# Antibody side chains at the surface of an archaeal MazG-like domain

The target, an archaeal NTP pyrophosphohydrolase MazG-like domain-containing protein: MDLELKELQSKMKEMYFEKDSQRGIYATFTWLVEEVGELAEALLSNNLDSIQEELADVIAWTVSIANLEGIDIEEALKKKYKL

The starting antibody Fv: VH: QVQLVQSGAEVKKPGSSVKVSCKASGGTSRKFIIGWVRQAPGQGLEWVGSVIMHRGRANYARKFQGRVTITADKSSNIAYMELTSLRFEDTAVYYCARDIDDPSVNRSGPDPTALEVWGQGTTVTVSS VL: QSALTQPPSASGSPGQSVTISCTGTYNDGENYIYASWYQQHAGKVPKLMIFETSRRASGVPDRFSGSKSGNTASLTVSGLQAEDEADYYCSSPSVVTQTSVFGGGTKLTVL

Predicted complex (target, then binder):
Amino acid sequence: MDLELKELQSKMKEMYFEKDSQRGIYATFTWLVEEVGELAEALLSNNLDSIQEELADVIAWTVSIANLEGIDIEEALKKKYKL
Amino acid sequence: QVQLVQSGAEVKKPGSSVKVSCKASGGTSRKFIIGWVRQAPGQGLEWVGSVIMHRGRANYARKFQGRVTITADKSSNIAYMELTSLRFEDTAVYYCARDIDDPSVNRSGPDPTALEVWGQGTTVTVSS
Amino acid sequence: QSALTQPPSASGSPGQSVTISCTGTYNDGENYIYASWYQQHAGKVPKLMIFETSRRASGVPDRFSGSKSGNTASLTVSGLQAEDEADYYCSSPSVVTQTSVFGGGTKLTVL
């Protein structure tokens, strides 16, 4: 199954938006930073399975920030990078 | 198939401490939460605290703050709950339990969810 | 202080439906109940039945259902059977404090 960016963003909103809203934008961002730390640990240890898992988690938390701010990531990318 | 096996029953004197272990095995994710729940004889379930296994971060019910320490050894997948200054009313069965083994539900971290798999319980008896 | 209130008992005859309520809020100002429900038979470990208000745990029959209205979550057992006689606990986490709390429990009797 192909996973499109708008669909990904919609699914993350269904799963997490209520929790993320209650937690708040700055606490949600702090968890993204912790996940980036886990990616760094995976890279430093050359653990390919962990790198894959942490990359997915970093993207998922980033999407949560966009949902909290009401930002369409696909449109933001198109605008920024002229795609 | 996730399984949780707890350490055996303990009999303790008031004022002492107890440390209960919970070994997790199975599951599809190395990132999970272990919660601790107790049940005194004839009473309901009482949430004690939890630990995010891969982070070692613990949170505690206000009632137990200052007396409980929950820790994780992620290399062995063992969680520990230590309760100090034991009182007669701490007599209970202490359960560990694991959150749902599905990262799309729990996001492997701060999202507390339900406790899906339960250990067998550890009876702690405080008597003089 | 946070509390989840359940009726201490409920009853029904085989084949009927019974609903158990769970009402409350967290001390930190959360008005949201995002409940889980646990079944406990006498002398047994608790079993997860419902999570995130209305989602069934693996292997739980669809005659168990969950719902929410305002600060009240509900567990409904339809087609009541003798084996449904147990204690039922609701639980609600706080994403703000990373803590949880259980309701006082409801003893369900099948008449």

The site lay on helices. One part was strongly acidic (E34, E35, E38, E41, E53, E54, D57), another was aromatic (Y16, W31, W61), and the stretch from E18 to R23 mixed both charges.

Target residues carry no prefix, while H: and L: mark the antibody's heavy and light chains, each numbered sequentially. All structures and binding outcomes came from computational prediction, not from measurement.

## 1. L:Y34W

In CDR-L1, L:Y34 rested against K19. Against the target, L:Y34W made for an unchanged binder in the prediction. The larger ring reached E18 as well as K19, to no evident advantage, and the tyrosine stayed.

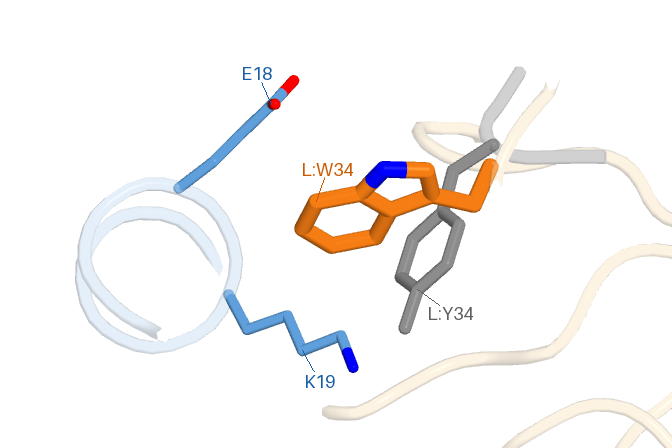
L:Y34W beside E18 and K19, with the old side chain gray, the new one orange and target residues blue. Here and below, any dashes link polar atoms that lie close in one sampled model; the text goes by what most predictions agree on, which may be fewer bonds.

## 2. L:I33Y

The neighbouring L:I33 had no persistent contact with the target. The binder with L:I33Y was a predicted hit comparable to the running best. The tyrosine lay against E18 and Q22, but L:Y32 left Q22 and H:R30 lost its salt bridge to E53. Gains and losses may have cancelled, and the change was set aside.

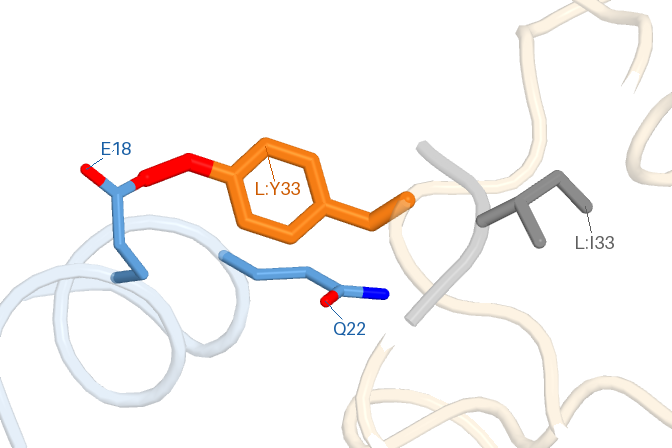
L:I33Y with target residues E18 and Q22.

## 3. H:P110K

Consider H:P110K, which replaced a CDR-H3 proline nestled against W31 and W61. It was predicted to improve binding and became the running best.

The lysine kept both tryptophan contacts and added salt bridges to E34, E35 and E38, although L:Y32 left Q22. Lysine probably suited this spot because its hydrocarbon stem could lie along the rings while its charged tip reached the carboxylates.

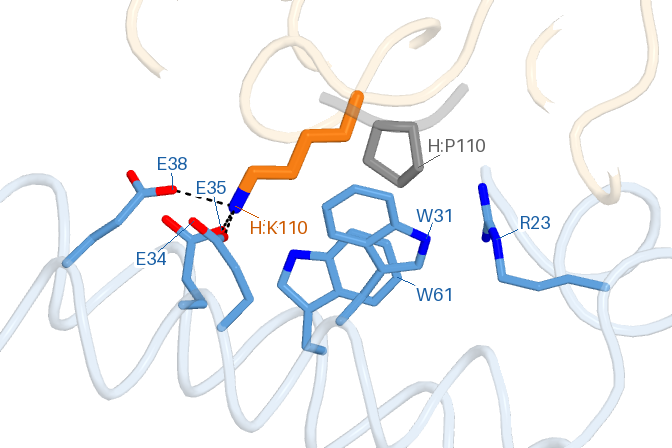
H:P110K among R23, W31, E34, E35, E38 and W61.

## 4. H:D111T, L:V95Q and L:V96L

H:D111 touched K19 and formed a salt bridge with R23. In CDR-L3, L:V95 leaned on K19 and R23, and L:V96 grazed Q22 and R23. A mutant with H:D111T, L:V95Q and L:V96L was built from the running best. Toward the target, it was computed to be by far the weaker binder, and it was discarded.

The threonine only brushed W31, and the leucine only A27 and W31. The glutamine kept K19 and made a backbone hydrogen bond with R23. Losing the aspartate's charge pairing was a plausible cost, but no change was tested alone.

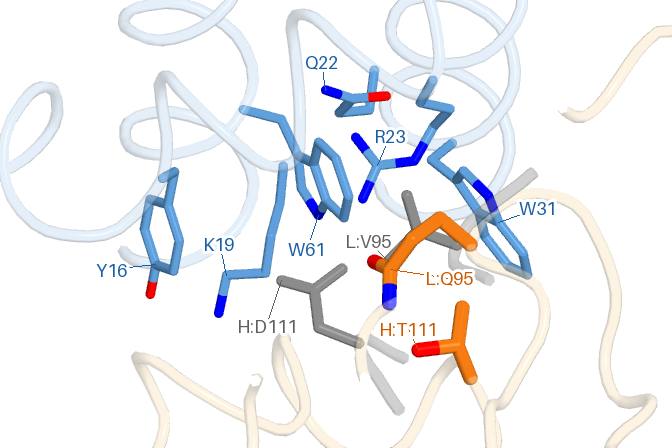
L:V95Q and H:D111T with Y16, K19, Q22, R23, W31 and W61.

## 5. L:Y34W

With H:K110 in place, L:Y34 touched both E18 and K19. Here L:Y34W again made for an essentially unchanged binder in the model. Tryptophan extended the contact to Q22, yet either aromatic ring seemed sufficient, so the tyrosine remained.

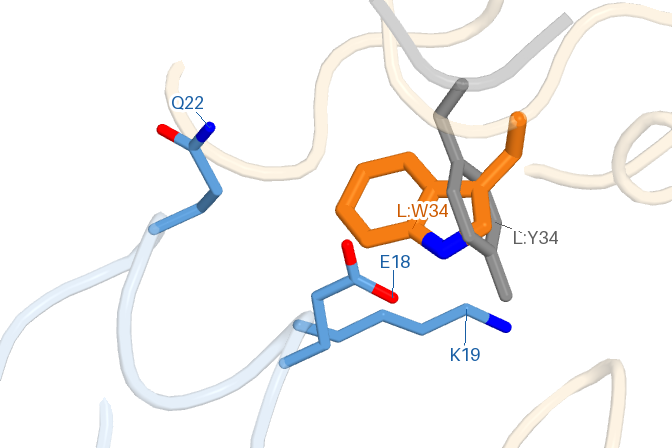
L:Y34W with E18, K19 and Q22.

## 6. H:K31E, H:P103Y and H:S104H

H:K31, in CDR-H1, formed salt bridges with E35, E38, E54 and D57. In CDR-H3, H:P103 made a backbone hydrogen bond with Y16, and H:S104 touched M15. The binder with H:K31E, H:P103Y and H:S104H was a far weaker predicted hit than the running best and was dropped.

None of the new residues held a lasting contact. Fresh salt bridges from H:R55 to E54 and from H:R57 to E34 did not compensate. A glutamate facing the acidic cluster was probably repelled, though the bulkier CDR-H3 residues could also have contributed.

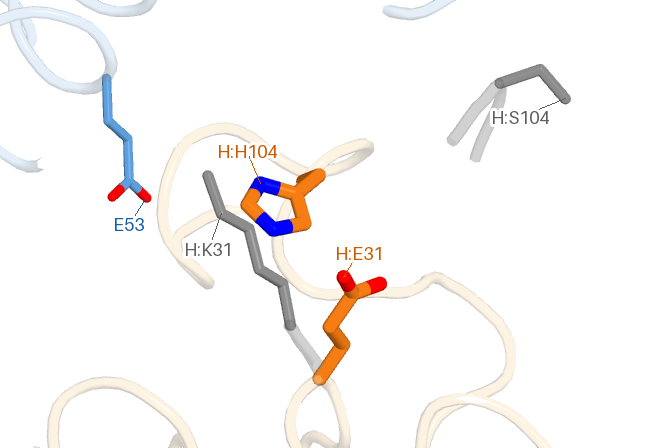
H:K31E and H:S104H with target residue E53, the old binder superimposed on the new pose.

## 7. H:V105I

Consider H:V105I, at a CDR-H3 residue that made a backbone hydrogen bond with K19. It was expected to leave binding about where it was. The bond persisted and the extra methyl group found no new partner, so the change was not adopted.

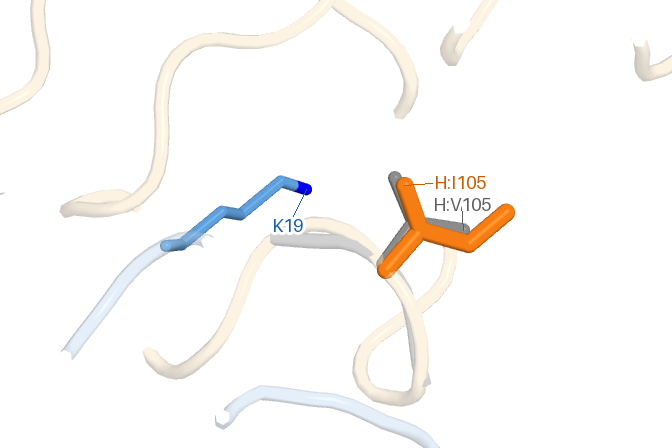
H:V105I beside K19.

## 8. H:S108A

H:S108, also in CDR-H3, hydrogen-bonded to E35 and W61 and sat against D57. The H:S108A mutant was modelled as neither stronger nor weaker than the running best, which kept its serine.

Alanine lost the hydrogen bonds and only skimmed D57. The hydroxyl apparently contributed little, perhaps because its bonds merely replaced those it would make with water.

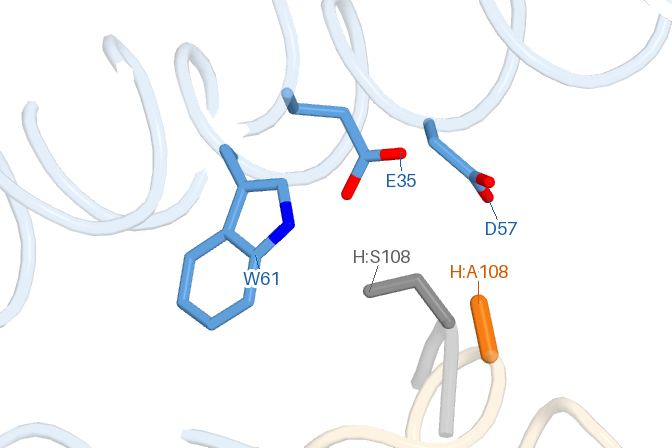
H:S108A with E35, D57 and W61.

## 9. H:V105I, H:S108A and L:I33Y

This mutant combined earlier changes at H:V105 (backbone bond with K19), H:S108 (touching E35, D57 and W61) and L:I33 (no lasting contact). Together, H:V105I, H:S108A and L:I33Y made for a better predicted binder, and all were carried into the new running best.

H:I105 kept the K19 bond, H:A108 settled against D57, and L:Y33 both lay against E18 and hydrogen-bonded to it. Each change had looked neutral alone, although L:I33Y had been tested before H:P110K. Small effects may have added up, and no single change could be credited.

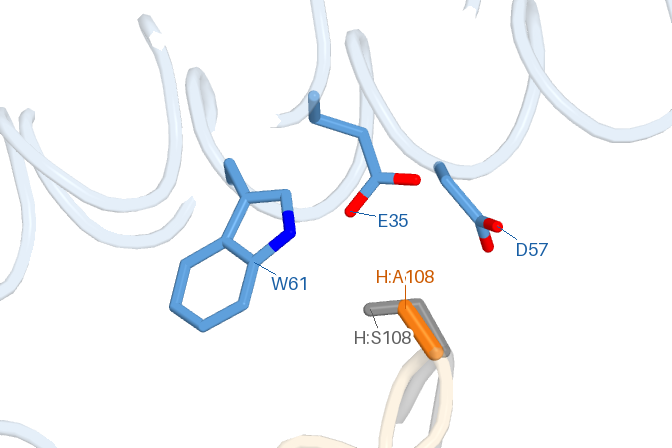
H:S108A in the combined mutant, with E35, D57 and W61.

## 10. H:K31E, L:Y34R and L:V95I

H:K31 held its acidic partners and touched E53, L:Y34 covered E18 and K19, and L:V95 met K19, Q22 and R23. The binder with H:K31E, L:Y34R and L:V95I was a much weaker hit than the running best in the prediction and was not kept.

The arginine paired with E18 and the isoleucine retained Q22 and R23, but the glutamate again found no partner. The antibody shifted on the target, forming some new contacts while breaking those from H:R30 to E54, H:H54 to E38 and H:R55 to E34. Charge reversal at H:31 was again the likeliest cause, though it was never isolated.

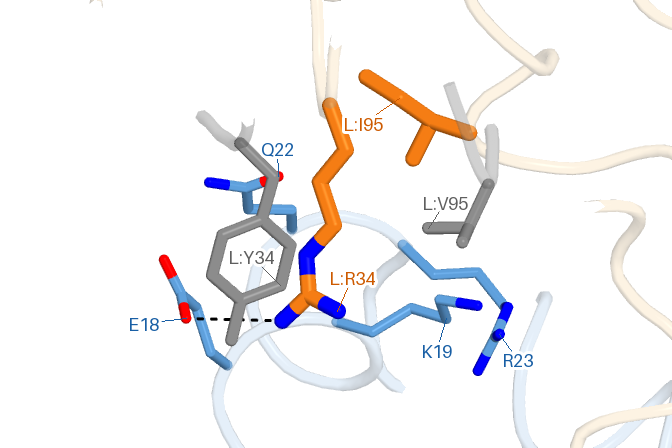
L:V95I and L:Y34R with E18, K19, Q22 and R23.

## 11. H:R107T

Consider H:R107T in CDR-H3. The arginine lay against Y16 and W61, formed a salt bridge with D20 and hydrogen-bonded to S64, despite the like charge of R23 nearby. The change was predicted to worsen binding greatly and was rejected.

Threonine still touched both rings but lost D20 and S64. Elsewhere, H:A108 left D57, H:K110 lost a backbone hydrogen bond with R23, and H:R55 lost its salt bridge to E38. This single change suggested that aromatic contact was not enough: arginine's long reach and polar tip probably anchored the loop.

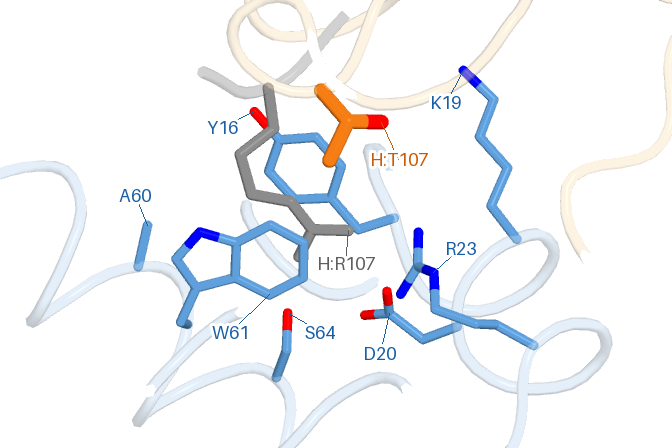
H:R107T among Y16, K19, D20, R23, A60, W61 and S64.

## 12. H:S104I, L:Y33R and L:V95D

H:S104 touched M15, L:Y33 bonded to E18, and L:V95 rested on K19, Q22 and R23. A mutant with H:S104I, L:Y33R and L:V95D was built from the running best. It was computed to be much the weaker binder and went no further.

The isoleucine traded M15 for a backbone hydrogen bond with Y16, which H:P103 lost. The arginine touched E18 and Q22, with a backbone bond to the latter, while the aspartate hardly reached Q22 and R23. Neither new charge formed a salt bridge, so nearby opposite charges did not guarantee pairing. The contacts did not single out a cause.

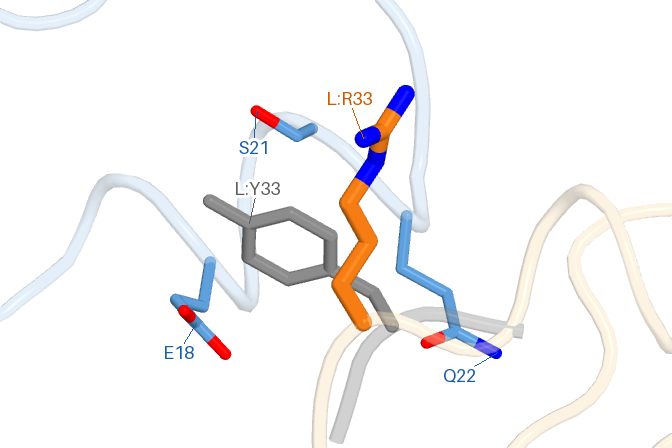
L:Y33R with E18, S21 and Q22, the old binder superimposed on the new pose.

## 13. H:S104T, H:R107P and L:Y33I

The old contacts were H:S104 with M15, H:R107 with Y16, D20, W61 and S64, and L:Y33 with E18. Against the target, H:S104T, H:R107P and L:Y33I made for a far worse predicted binder, leaving the running best in place.

Threonine preserved M15 and isoleucine touched E18 and Q22, but proline kept only Y16. H:A108 and H:K110 also lost contacts. The resemblance to mutant 11 pointed to the missing arginine as the probable main cost.

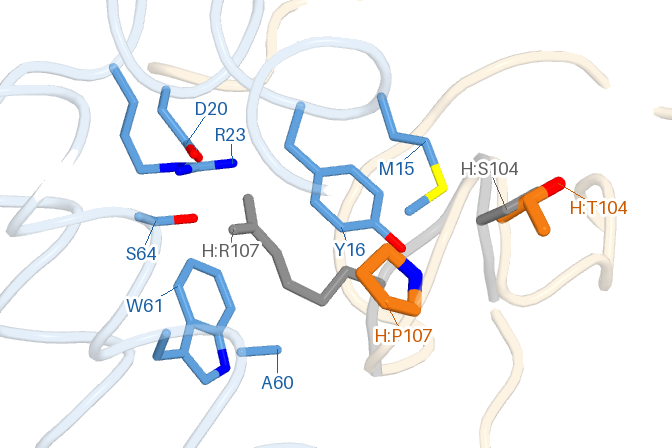
H:R107P and H:S104T with M15, Y16, D20, R23, A60, W61 and S64.

## 14. H:R107P, H:A108S and L:Y33I

Here replacement of H:R107, with the same partners, accompanied reversions of H:A108 (against D57) and L:Y33 (bonded to E18). The binder with H:R107P, H:A108S and L:Y33I was a far weaker modelled hit than the running best and was discarded.

Proline again held only Y16. Serine touched W61 without recovering its earlier hydrogen bonds, and isoleucine lay against E18. The reversions may have contributed, but every mutant lacking H:R107 had suffered a large predicted loss.

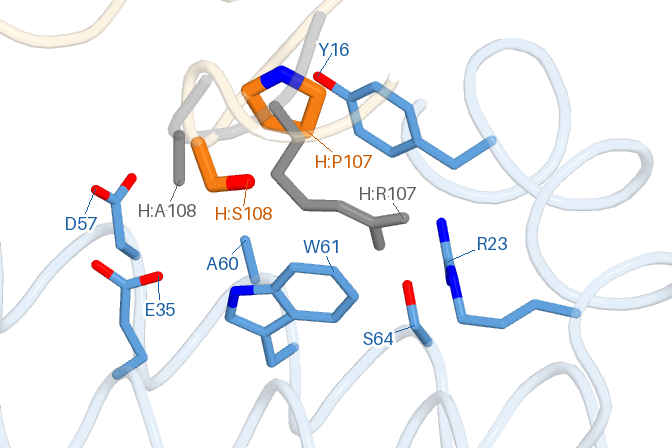
H:R107P and H:A108S with Y16, R23, E35, D57, A60, W61 and S64.

## 15. H:R30Y, H:R55Y and L:V96L

Consider H:R30Y, H:R55Y and L:V96L. H:R30, in CDR-H1, formed salt bridges with E53 and E54, and H:R55, in CDR-H2, did so with E34, E38 and E41. L:V96 touched Q22. The combination was predicted to worsen binding sharply and was not adopted.

H:Y30 had no stable contact and the leucine made only glancing ones. H:Y55 lay against W31 and E34 and hydrogen-bonded to E34 and E38, while H:K31 lost its bridges to E35 and D57. Neutral rings probably could not replace positive charges over so acidic a surface, though the changes were not separated.

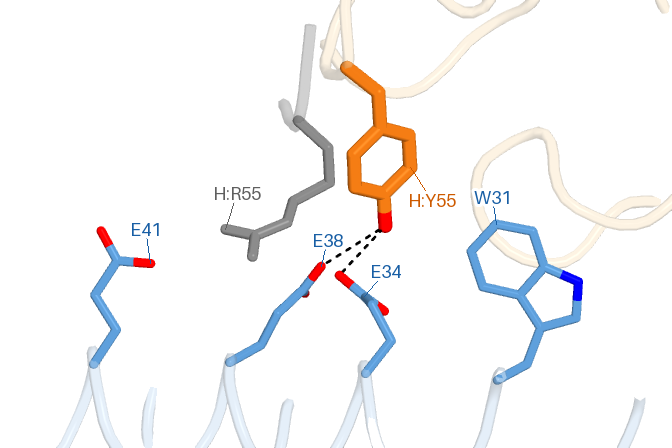
H:R55Y with W31, E34, E38 and E41.

## The overall best design

Mutant 9 was the best overall, carrying H:V105I, H:S108A, H:P110K and L:I33Y. Its interface was modelled with confidence, and it was predicted to bind far better than the start.

Its sequence: VH: QVQLVQSGAEVKKPGSSVKVSCKASGGTSRKFIIGWVRQAPGQGLEWVGSVIMHRGRANYARKFQGRVTITADKSSNIAYMELTSLRFEDTAVYYCARDIDDPSINRAGKDPTALEVWGQGTTVTVSS VL: QSALTQPPSASGSPGQSVTISCTGTYNDGENYYYASWYQQHAGKVPKLMIFETSRRASGVPDRFSGSKSGNTASLTVSGLQAEDEADYYCSSPSVVTQTSVFGGGTKLTVL

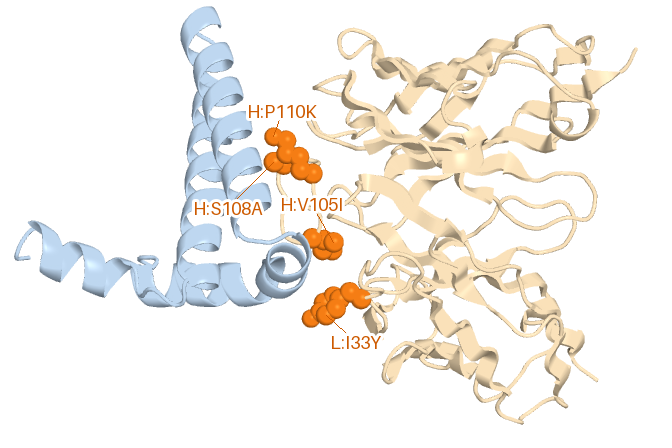
The final complex, with the target pale blue, the binder pale orange and side chains that differ from the start as orange spheres.

## What this target wants from a binder

The predictions favored long, positively charged side chains facing the acidic helices. The clearest cases, each isolated by a single change, were lysine at H:110, spanning tryptophans and glutamates, and arginine at H:107, reaching past Y16 and W61 to D20 and S64. Combined changes also supported keeping H:R30, H:K31 and H:R55, along with the negative H:D111 opposite R23.

Near E18 and K19, the predictions accepted tyrosine or tryptophan at L:34. They favored tyrosine at L:33 in company with isoleucine at H:105 and alanine at H:108. Extra bulk or hydrogen bonds alone did not reliably help.

The predictions argued against shortening H:R107 and, less directly, against placing an acid at H:31 or exchanging the heavy chain's salt-bridging residues for neutral ones.